Client: My target is a phosphoribulokinase/uridine kinase domain-containing protein from Ditrysia, possibly a single domain of it: MPGKDWIIIGISGVTCGGKTTLANKLKNALTPVYVFHQDKYFYPDDSPKHIKCEGLDHNDYDVLSSLDMETMYDDITKTLSGEDRSHANRLEGTSTVAGTKFLVIEGFTVLNYKPIMEICDLRYYFILEYGECVSRRVLRLYDPPDVAGYFDTCVWPRHLYYRAQIEKDRRVKLLDATQQDSFEVVMADIDALTR

The starting design is a 79-residue minibinder: SNEELKKEARELLDKALEQKIKRILGLPTKYSFEETVEIAKRMKELVKQTGADREEFNEKIDEEFKESLQKMEEEIAAQ

Predicted starting complex, target first:
């Protein structure tokens, strides 16, 4: 898979930080584009792969082992090689950059999976303070729904653990989830790569 | 009816959203944190009964939260 015919964009970070919104904006702005969402790769709820959140009758969905990252990576590489186009989101229209295809990888721990971290050309990580994050999350629908204590026992501690692995890596651009400029930042970085 | 469920869910969402934003900004709140969580829980139960798409709802709620927070910050700054 040689050369610069792909620009691979990794979007990761805190829950409720705007990762999916940014991915959707890029999907609508870039042609051709392929988008992969990490949340499609959770093992089934009854899988023996899941561990329980400590002290709760609820799976810990916030540990990387709750996600089938090998399958996610395999699907990405099949798309990059041309073997599989089933994950295509938008292929029609005038190319955003002649001769260049885009692949967006979105998820809260995608950059913590080393094979994905290494293939990205651009890497973004959303950060948000605890109070705003928990306040946003309380309003969201999850399946299964959060049980009392889940955010503080698993969601936030897991986020801090994974963020610590990423936040000092110079290849990753940190995005403040309280700002409205993430799309423009990414588009400017794409322009810089393709000049 | 489905329309009555949507109306009640909207009212609870607006209430929960306002209280959460005020707490972030350090403004007086009518309900405790725990009471606001229960309001949000009831709102989410009603939204599920309406058959709303989970991913679409979550995207809209994230945008509404961000917009409402920004608006209230601007209103405070203008005082």
């Amino acid at each position: 898979m040689p050369g610069k015919d792909w620009i691979i964009i990794g979007i990761s970070g805190v829950t409720c930080g705007g990762k999916t919104t940014l991915a959707n904006k890029l999907k609508n702005a870039l042609t051709p584009v392929y988008v992969f969402h990490q949340d499609k790769y959770f093992y089934p709820d009854d899988s023996p792969k899941h561990i329980k959140c400590e002290g709760l009758d609820h799976n810990d969905y916030d540990v990387l082992s709750s996600l089938d990252m090998e399958t996610m990576y395999d699907d990405i590489t099949k798309t990059l090689s041309g073997e599989d186009r089933s994950h295509a989101n938008r292929l029609e229209g005038t190319s955003t950059v002649a001769g260049t295809k885009f692949l967006v990888i979105e998820g809260f721990t995608v950059l913590n999976y080393k094979p994905i971290m290494e293939i990205c050309d651009l890497r973004y990580y959303f950060i948000l303070e605890y109070g705003e994050c928990v306040s946003r999350r309380v309003l969201r629908l999850y399946d299964p729904p959060d049980v009392a204590g889940y955010f503080d026992t698993c969601v936030w501690p897991r986020h801090l653990y994974y963020r610590a692995q990423i936040e000092k890596d110079r290849r990753v651009k940190l995005l403040d989830a309280t700002q409205q400029d993430s799309f423009e930042v990414v588009m400017a970085d794409i322009d810089a790569l393709t000049r | 009816s489905n329309e009555e469920l949507k109306k009640e869910a909207r009212e609870l969402l607006d209430k929960a959203l306002e209280q959460k934003i005020k707490r972030i900004l350090g403004l007086p709140t009518k309900y405790s944190f725990e009471e606001t969580v229960e309001i949000a829980k009831r709102m989410k139960e009603l939204v599920k009964q309406t058959g709303a798409d989970r991913e679409e709802f979550n995207e809209k709620i994230d945008e509404e939260f961000k917009e409402s927070l920004q608006k209230m910050e601007e209103e405070i700054a203008a005082q």

How does it sit on the target?

Consultant: Every structure and binding effect here comes from computational prediction, with nothing measured. The binder's three helices gather around target Glu132 to Leu141, where a helix runs into a loop. Helix 3 makes most of the contacts, including Phe65 against that target helix and Asp62 paired with target Arg140. Helix 1 contributes Lys20 and Ile24, and helix 2 contributes Lys44 and Lys48.

Client: Does E63G impair binding?

Consultant: Yes, predicted binding is impaired. Binder Glu63, in helix 3, only grazes target Thr21, yet the mutant has no reliable placement. So faint a contact hardly explains that; glycine's flexibility may weaken the helix.

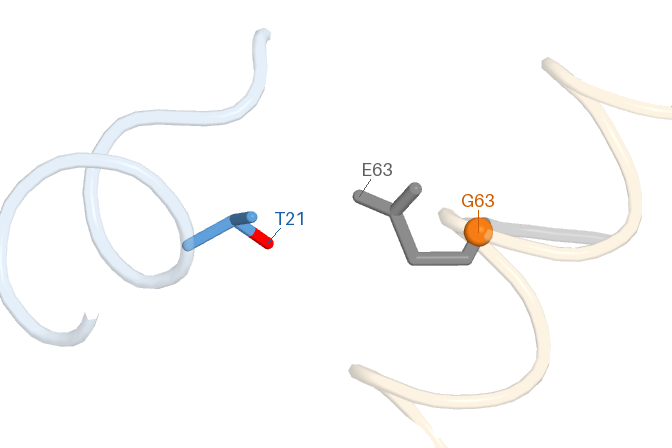
E63G near target Thr21, with the old side chain gray, the new one orange and target residues blue. Dashes in these pictures mark polar contacts in a single prediction; only those that persist from model to model count as bonds in the text.

Client: Is I61A an improvement over the parent sequence, meaning the best design so far?

Consultant: No, it's a predicted step backward. Ile61 in binder helix 3 rests against target Leu139. With alanine the binding mode becomes uncertain, plausibly because a methyl group covers too little of that leucine.

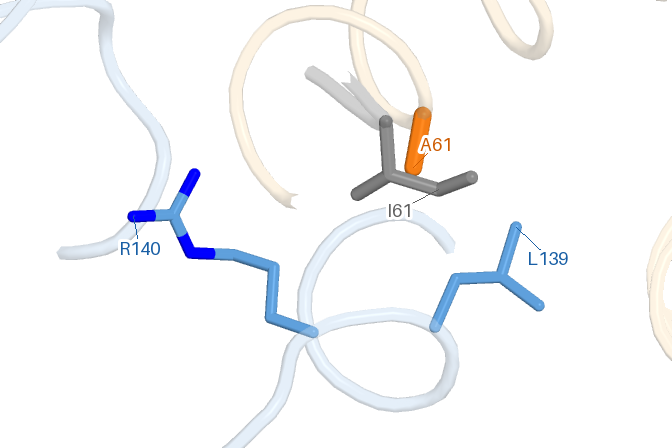
I61A beside target Leu139 and Arg140.

Client: After K44R+E59A+K66R, does the binder attach better?

Consultant: No, it is expected to attach less well. Binder Lys44 hydrogen-bonds to the backbone of target Val138 and Arg140. In helix 3, Glu59 hydrogen-bonds to target Asn24, and Lys66 brushes target Arg136 and Ala177 to Gln180. Alanine cannot keep the Asn24 bond, but the mutant's contacts are unresolved, and no single edit can be blamed.

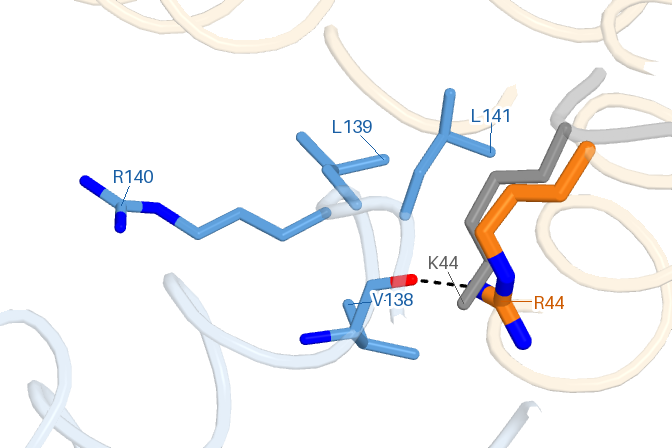
K44R beside target Val138 to Leu141.

Client: Is it correct that F57E+I61V+K71E outperforms the parent sequence?

Consultant: No, it underperforms in the prediction, with no dependable pose. In binder helix 3, Phe57 covers target Leu141, Ile61 meets target Leu139, and Lys71 has no lasting contact. A charged glutamate against leucine could be costly, though the edits aren't separated.

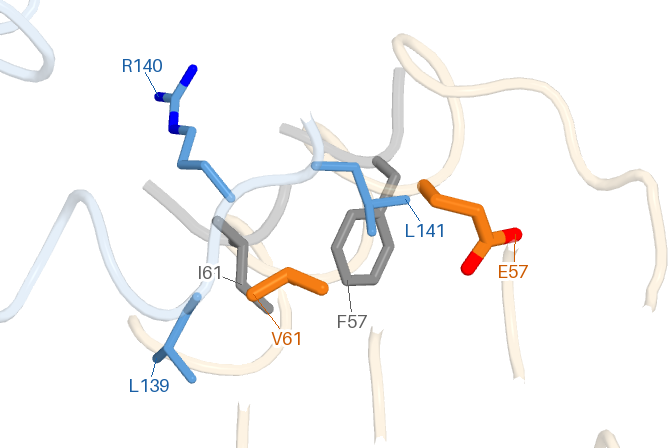
F57E+I61V beside target Leu139, Arg140 and Leu141.

Client: With R54L+N58W+F65W, would the complex be more or less stable?

Consultant: Less stable, as modelled. All three sit in binder helix 3: Arg54 lies against target Leu141 and Tyr142, Asn58 bonds to the Leu141 backbone, and Phe65 spans target Glu132, Ser135, Arg136 and Leu139. The mutant cannot be placed reliably, perhaps because two tryptophans crowd this face.

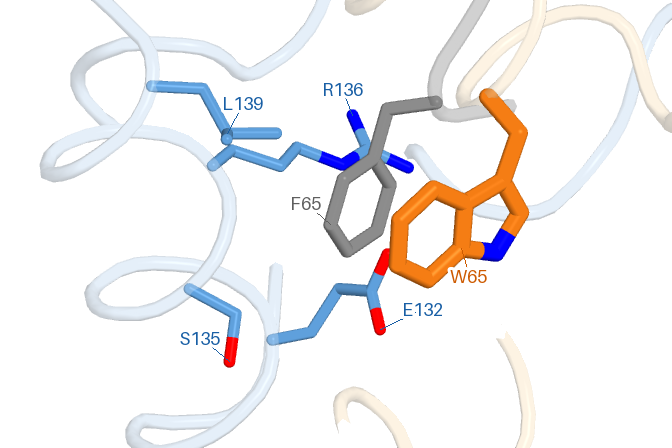
F65W beside target Glu132, Ser135, Arg136 and Leu139.

Client: Does E63D impair binding?

Consultant: Yes, computed binding suffers, and the pose is uncertain. Binder Glu63's marginal contact with target Thr21 again explains little. Aspartate keeps the charge but, like glycine, favors helices less than glutamate does, which could account for both results.

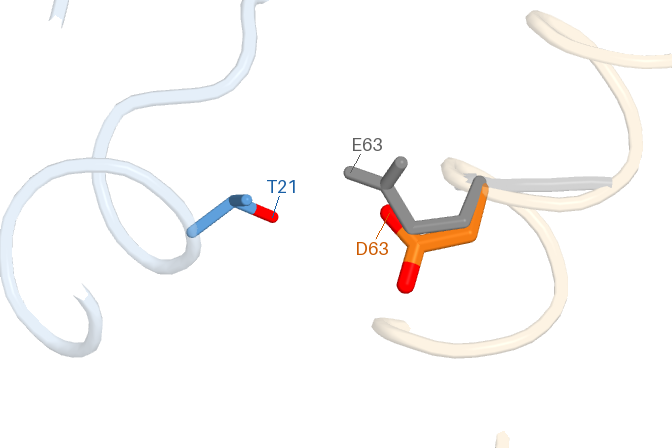
E63D, overlaid on the parent sequence's pose, near target Thr21.

Client: Is K44Q an improvement over the parent sequence?

Consultant: No, the prediction makes it a step backward, with no clear docking. Binder Lys44 lies along target Leu141 while bonding to the nearby backbone. Shorter, neutral glutamine probably serves those carbonyl oxygens less well.

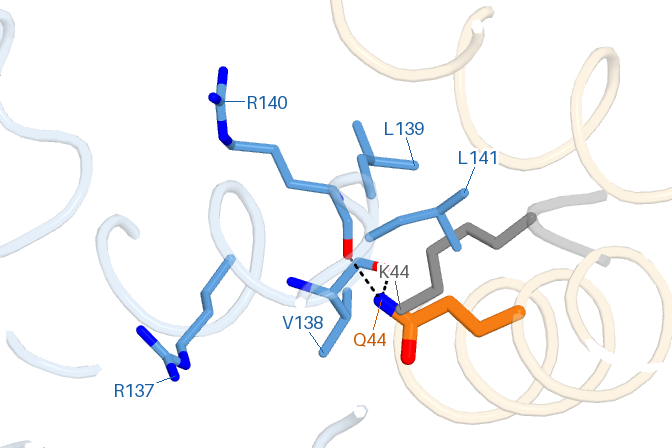
K44Q beside target Arg137 to Leu141.

Client: After R54W, does the binder attach better?

Consultant: No, it is predicted to attach less well. Binder Arg54 leans on target Leu141 and Tyr142, while tryptophan's contacts remain undetermined. Since the mutant containing R54L also falls behind, this position may prefer a flexible, polar-tipped side chain.

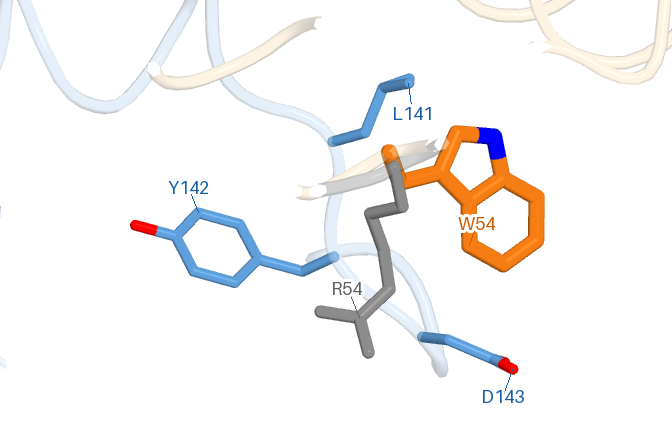
R54W, overlaid on the parent sequence's pose, beside target Leu141, Tyr142 and Asp143.

Client: Is it correct that D62N outperforms the parent sequence?

Consultant: No, it is computed to underperform. Asp62 in binder helix 3 forms a salt bridge with target Arg140. Asparagine has a similar size but no charge, and it yields no trustworthy pose, suggesting that the charge pairing matters.

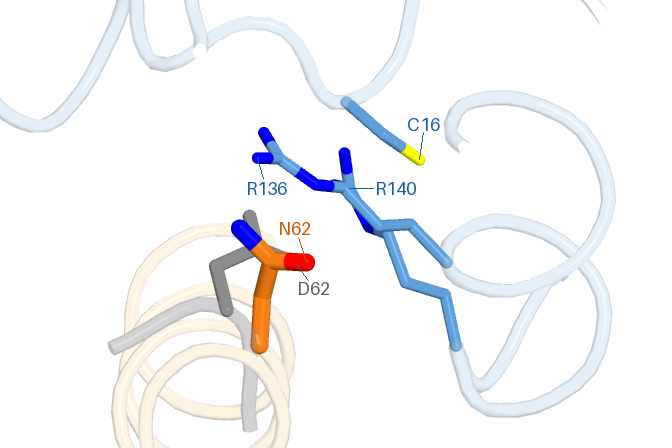
D62N beside target Cys16, Arg136 and Arg140.

Client: With N58R, would the complex be more or less stable?

Consultant: Less stable, by prediction. Binder Asn58 nestles against target Arg140 and Leu141 and bonds to the latter's backbone. The mutant's placement is unclear, but arginine, like tryptophan earlier, may be too large to preserve that bond.

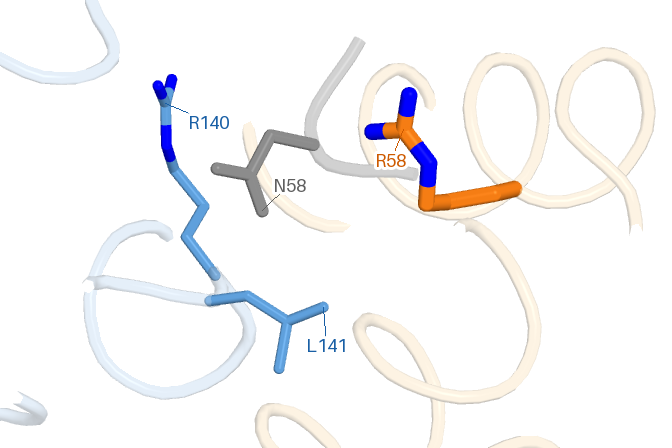
N58R, overlaid on the parent sequence's pose, beside target Arg140 and Leu141.

Client: Does M43W+E59H+K66W impair binding?

Consultant: Yes, modelled binding is impaired, and no convincing pose emerges. Binder Met43, in helix 2, just reaches target Leu139, and binder Lys66 skims target Arg136 and Ala177 to Gln180. Added bulk at either could interfere, as could losing binder Glu59's bond to target Asn24.

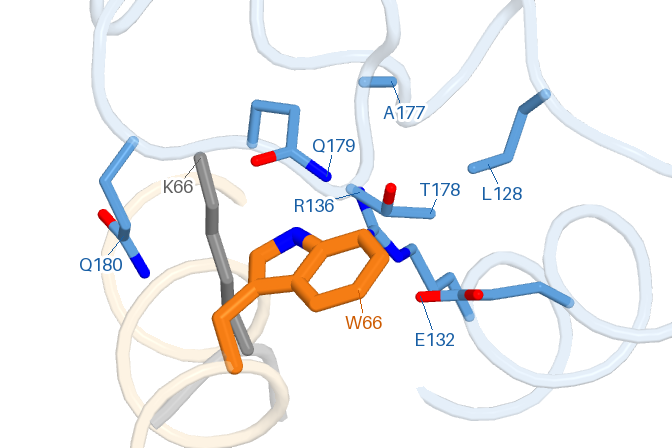
K66W, overlaid on the parent sequence's pose, near target Glu132, Arg136 and Ala177 to Gln180.

Client: Is V47Y an improvement over the parent sequence?

Consultant: No, it's an expected step backward, so the starting design remains the parent sequence. Val47 in binder helix 2 lightly touches target Leu141. The mutant has no well-defined pose; tyrosine may not fit among the side chains already surrounding that leucine.

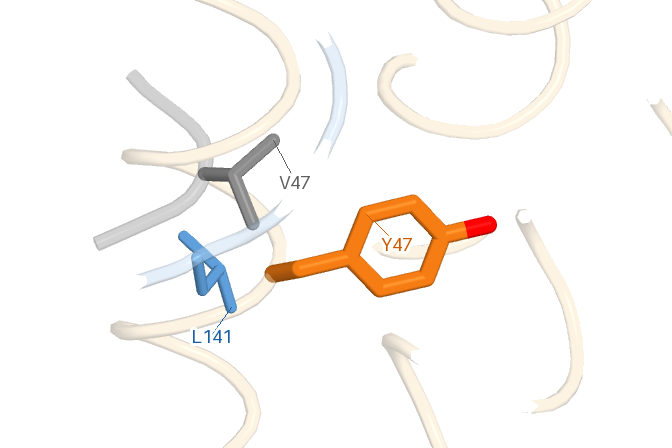
V47Y beside target Leu141.

Client: After I24L, does the binder attach better?

Consultant: Yes, it is predicted to attach far better, and this mutant becomes the parent sequence. In binder helix 1, Ile24 touches target Glu132, whereas Leu24 also reaches Gly131. Branching farther from the backbone may let leucine fill the space over that glycine. Elsewhere, binder Asp62, Lys66 and Leu69 gain contacts with target Cys16, Thr178 and Glu132, respectively, while binder Lys44 loses its bond to target Arg140.

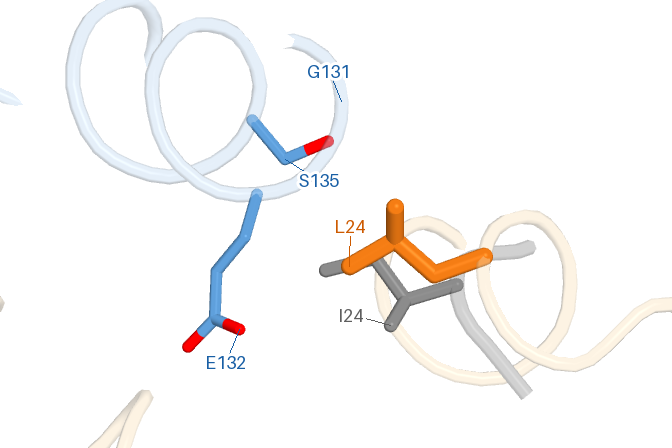
I24L beside target Gly131, Glu132 and Ser135.

Client: Is it correct that L69K outperforms this parent sequence?

Consultant: Yes, by a wide predicted margin, and the edit is kept. Leu69 in binder helix 3 rests against target Glu132. Lysine preserves that contact and adds a salt bridge, the likely source of the gain: its hydrocarbon stem can pack while its tip pairs with the acid.

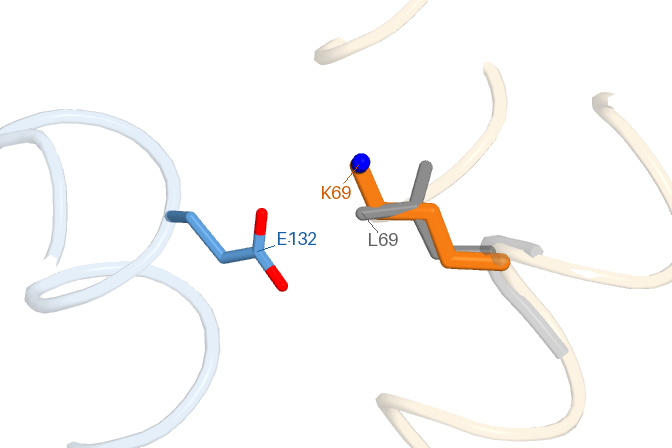
L69K beside target Glu132.

Client: With K20L+F57H+I61V, would the complex be more or less stable?

Consultant: More stable, as computed, and all three edits are kept. In binder helix 1, Leu20 meets target Ser135, Val138 and Leu139 as lysine does, but brings no charge to that largely nonpolar patch. Binder His57 retains phenylalanine's contact with target Leu141 and adds a hydrogen bond to the Leu139 backbone, while binder Val61 still touches Leu139.

Packing shifts elsewhere too. Binder Phe33 and Val37 pick up target Val138. Target Leu139 gains binder Leu13 but loses binder Leu17 and Phe65, and binder Asp62 leaves target Cys16. No edit earns the credit alone, and I61V also appears in an earlier mutant that ranks worse.

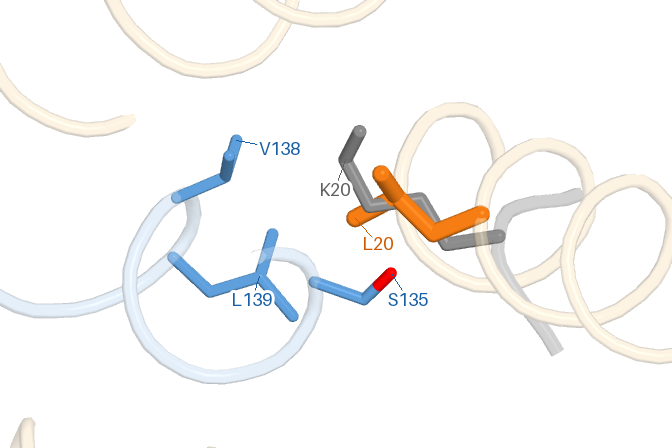
K20L beside target Ser135, Val138 and Leu139.

Client: Which design ranks best overall?

Consultant: The one carrying K20L+I24L+F57H+I61V+L69K, which has a confidently modelled interface and is predicted to bind far better than the start: SNEELKKEARELLDKALEQLIKRLLGLPTKYSFEETVEIAKRMKELVKQTGADREEHNEKVDEEFKESKQKMEEEIAAQ

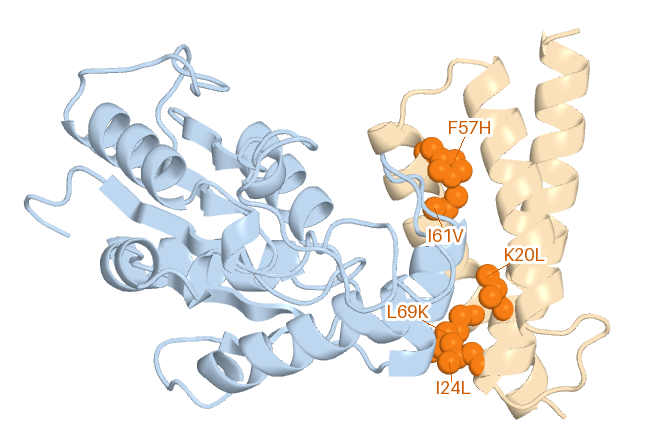
The final complex, with the target pale blue, the binder pale orange and side chains differing from the start as orange spheres.

Client: What does this target want from a binder?

Consultant: The predictions favor moderately sized nonpolar side chains along the target helix: binder Leu24 over target Gly131, with binder Leu20 and Val61 on the patch formed by target Val138 and Leu139. They favor hydrogen bonds from binder Lys44, His57 and Asn58 to the target backbone from Val138 to Leu141, though Leu20, His57 and Val61 are supported only as a set. They also favor opposite charges, with binder Asp62 facing target Arg140 and binder Lys69 facing target Glu132.

In the binder, they support keeping Phe65 against the target helix, Arg54 against the loop and helix-friendly Glu63. They argue against cutting position 61 down to alanine, neutralizing 44 or 62, and putting bulkier side chains at 47, 54 or 58, around target Leu141.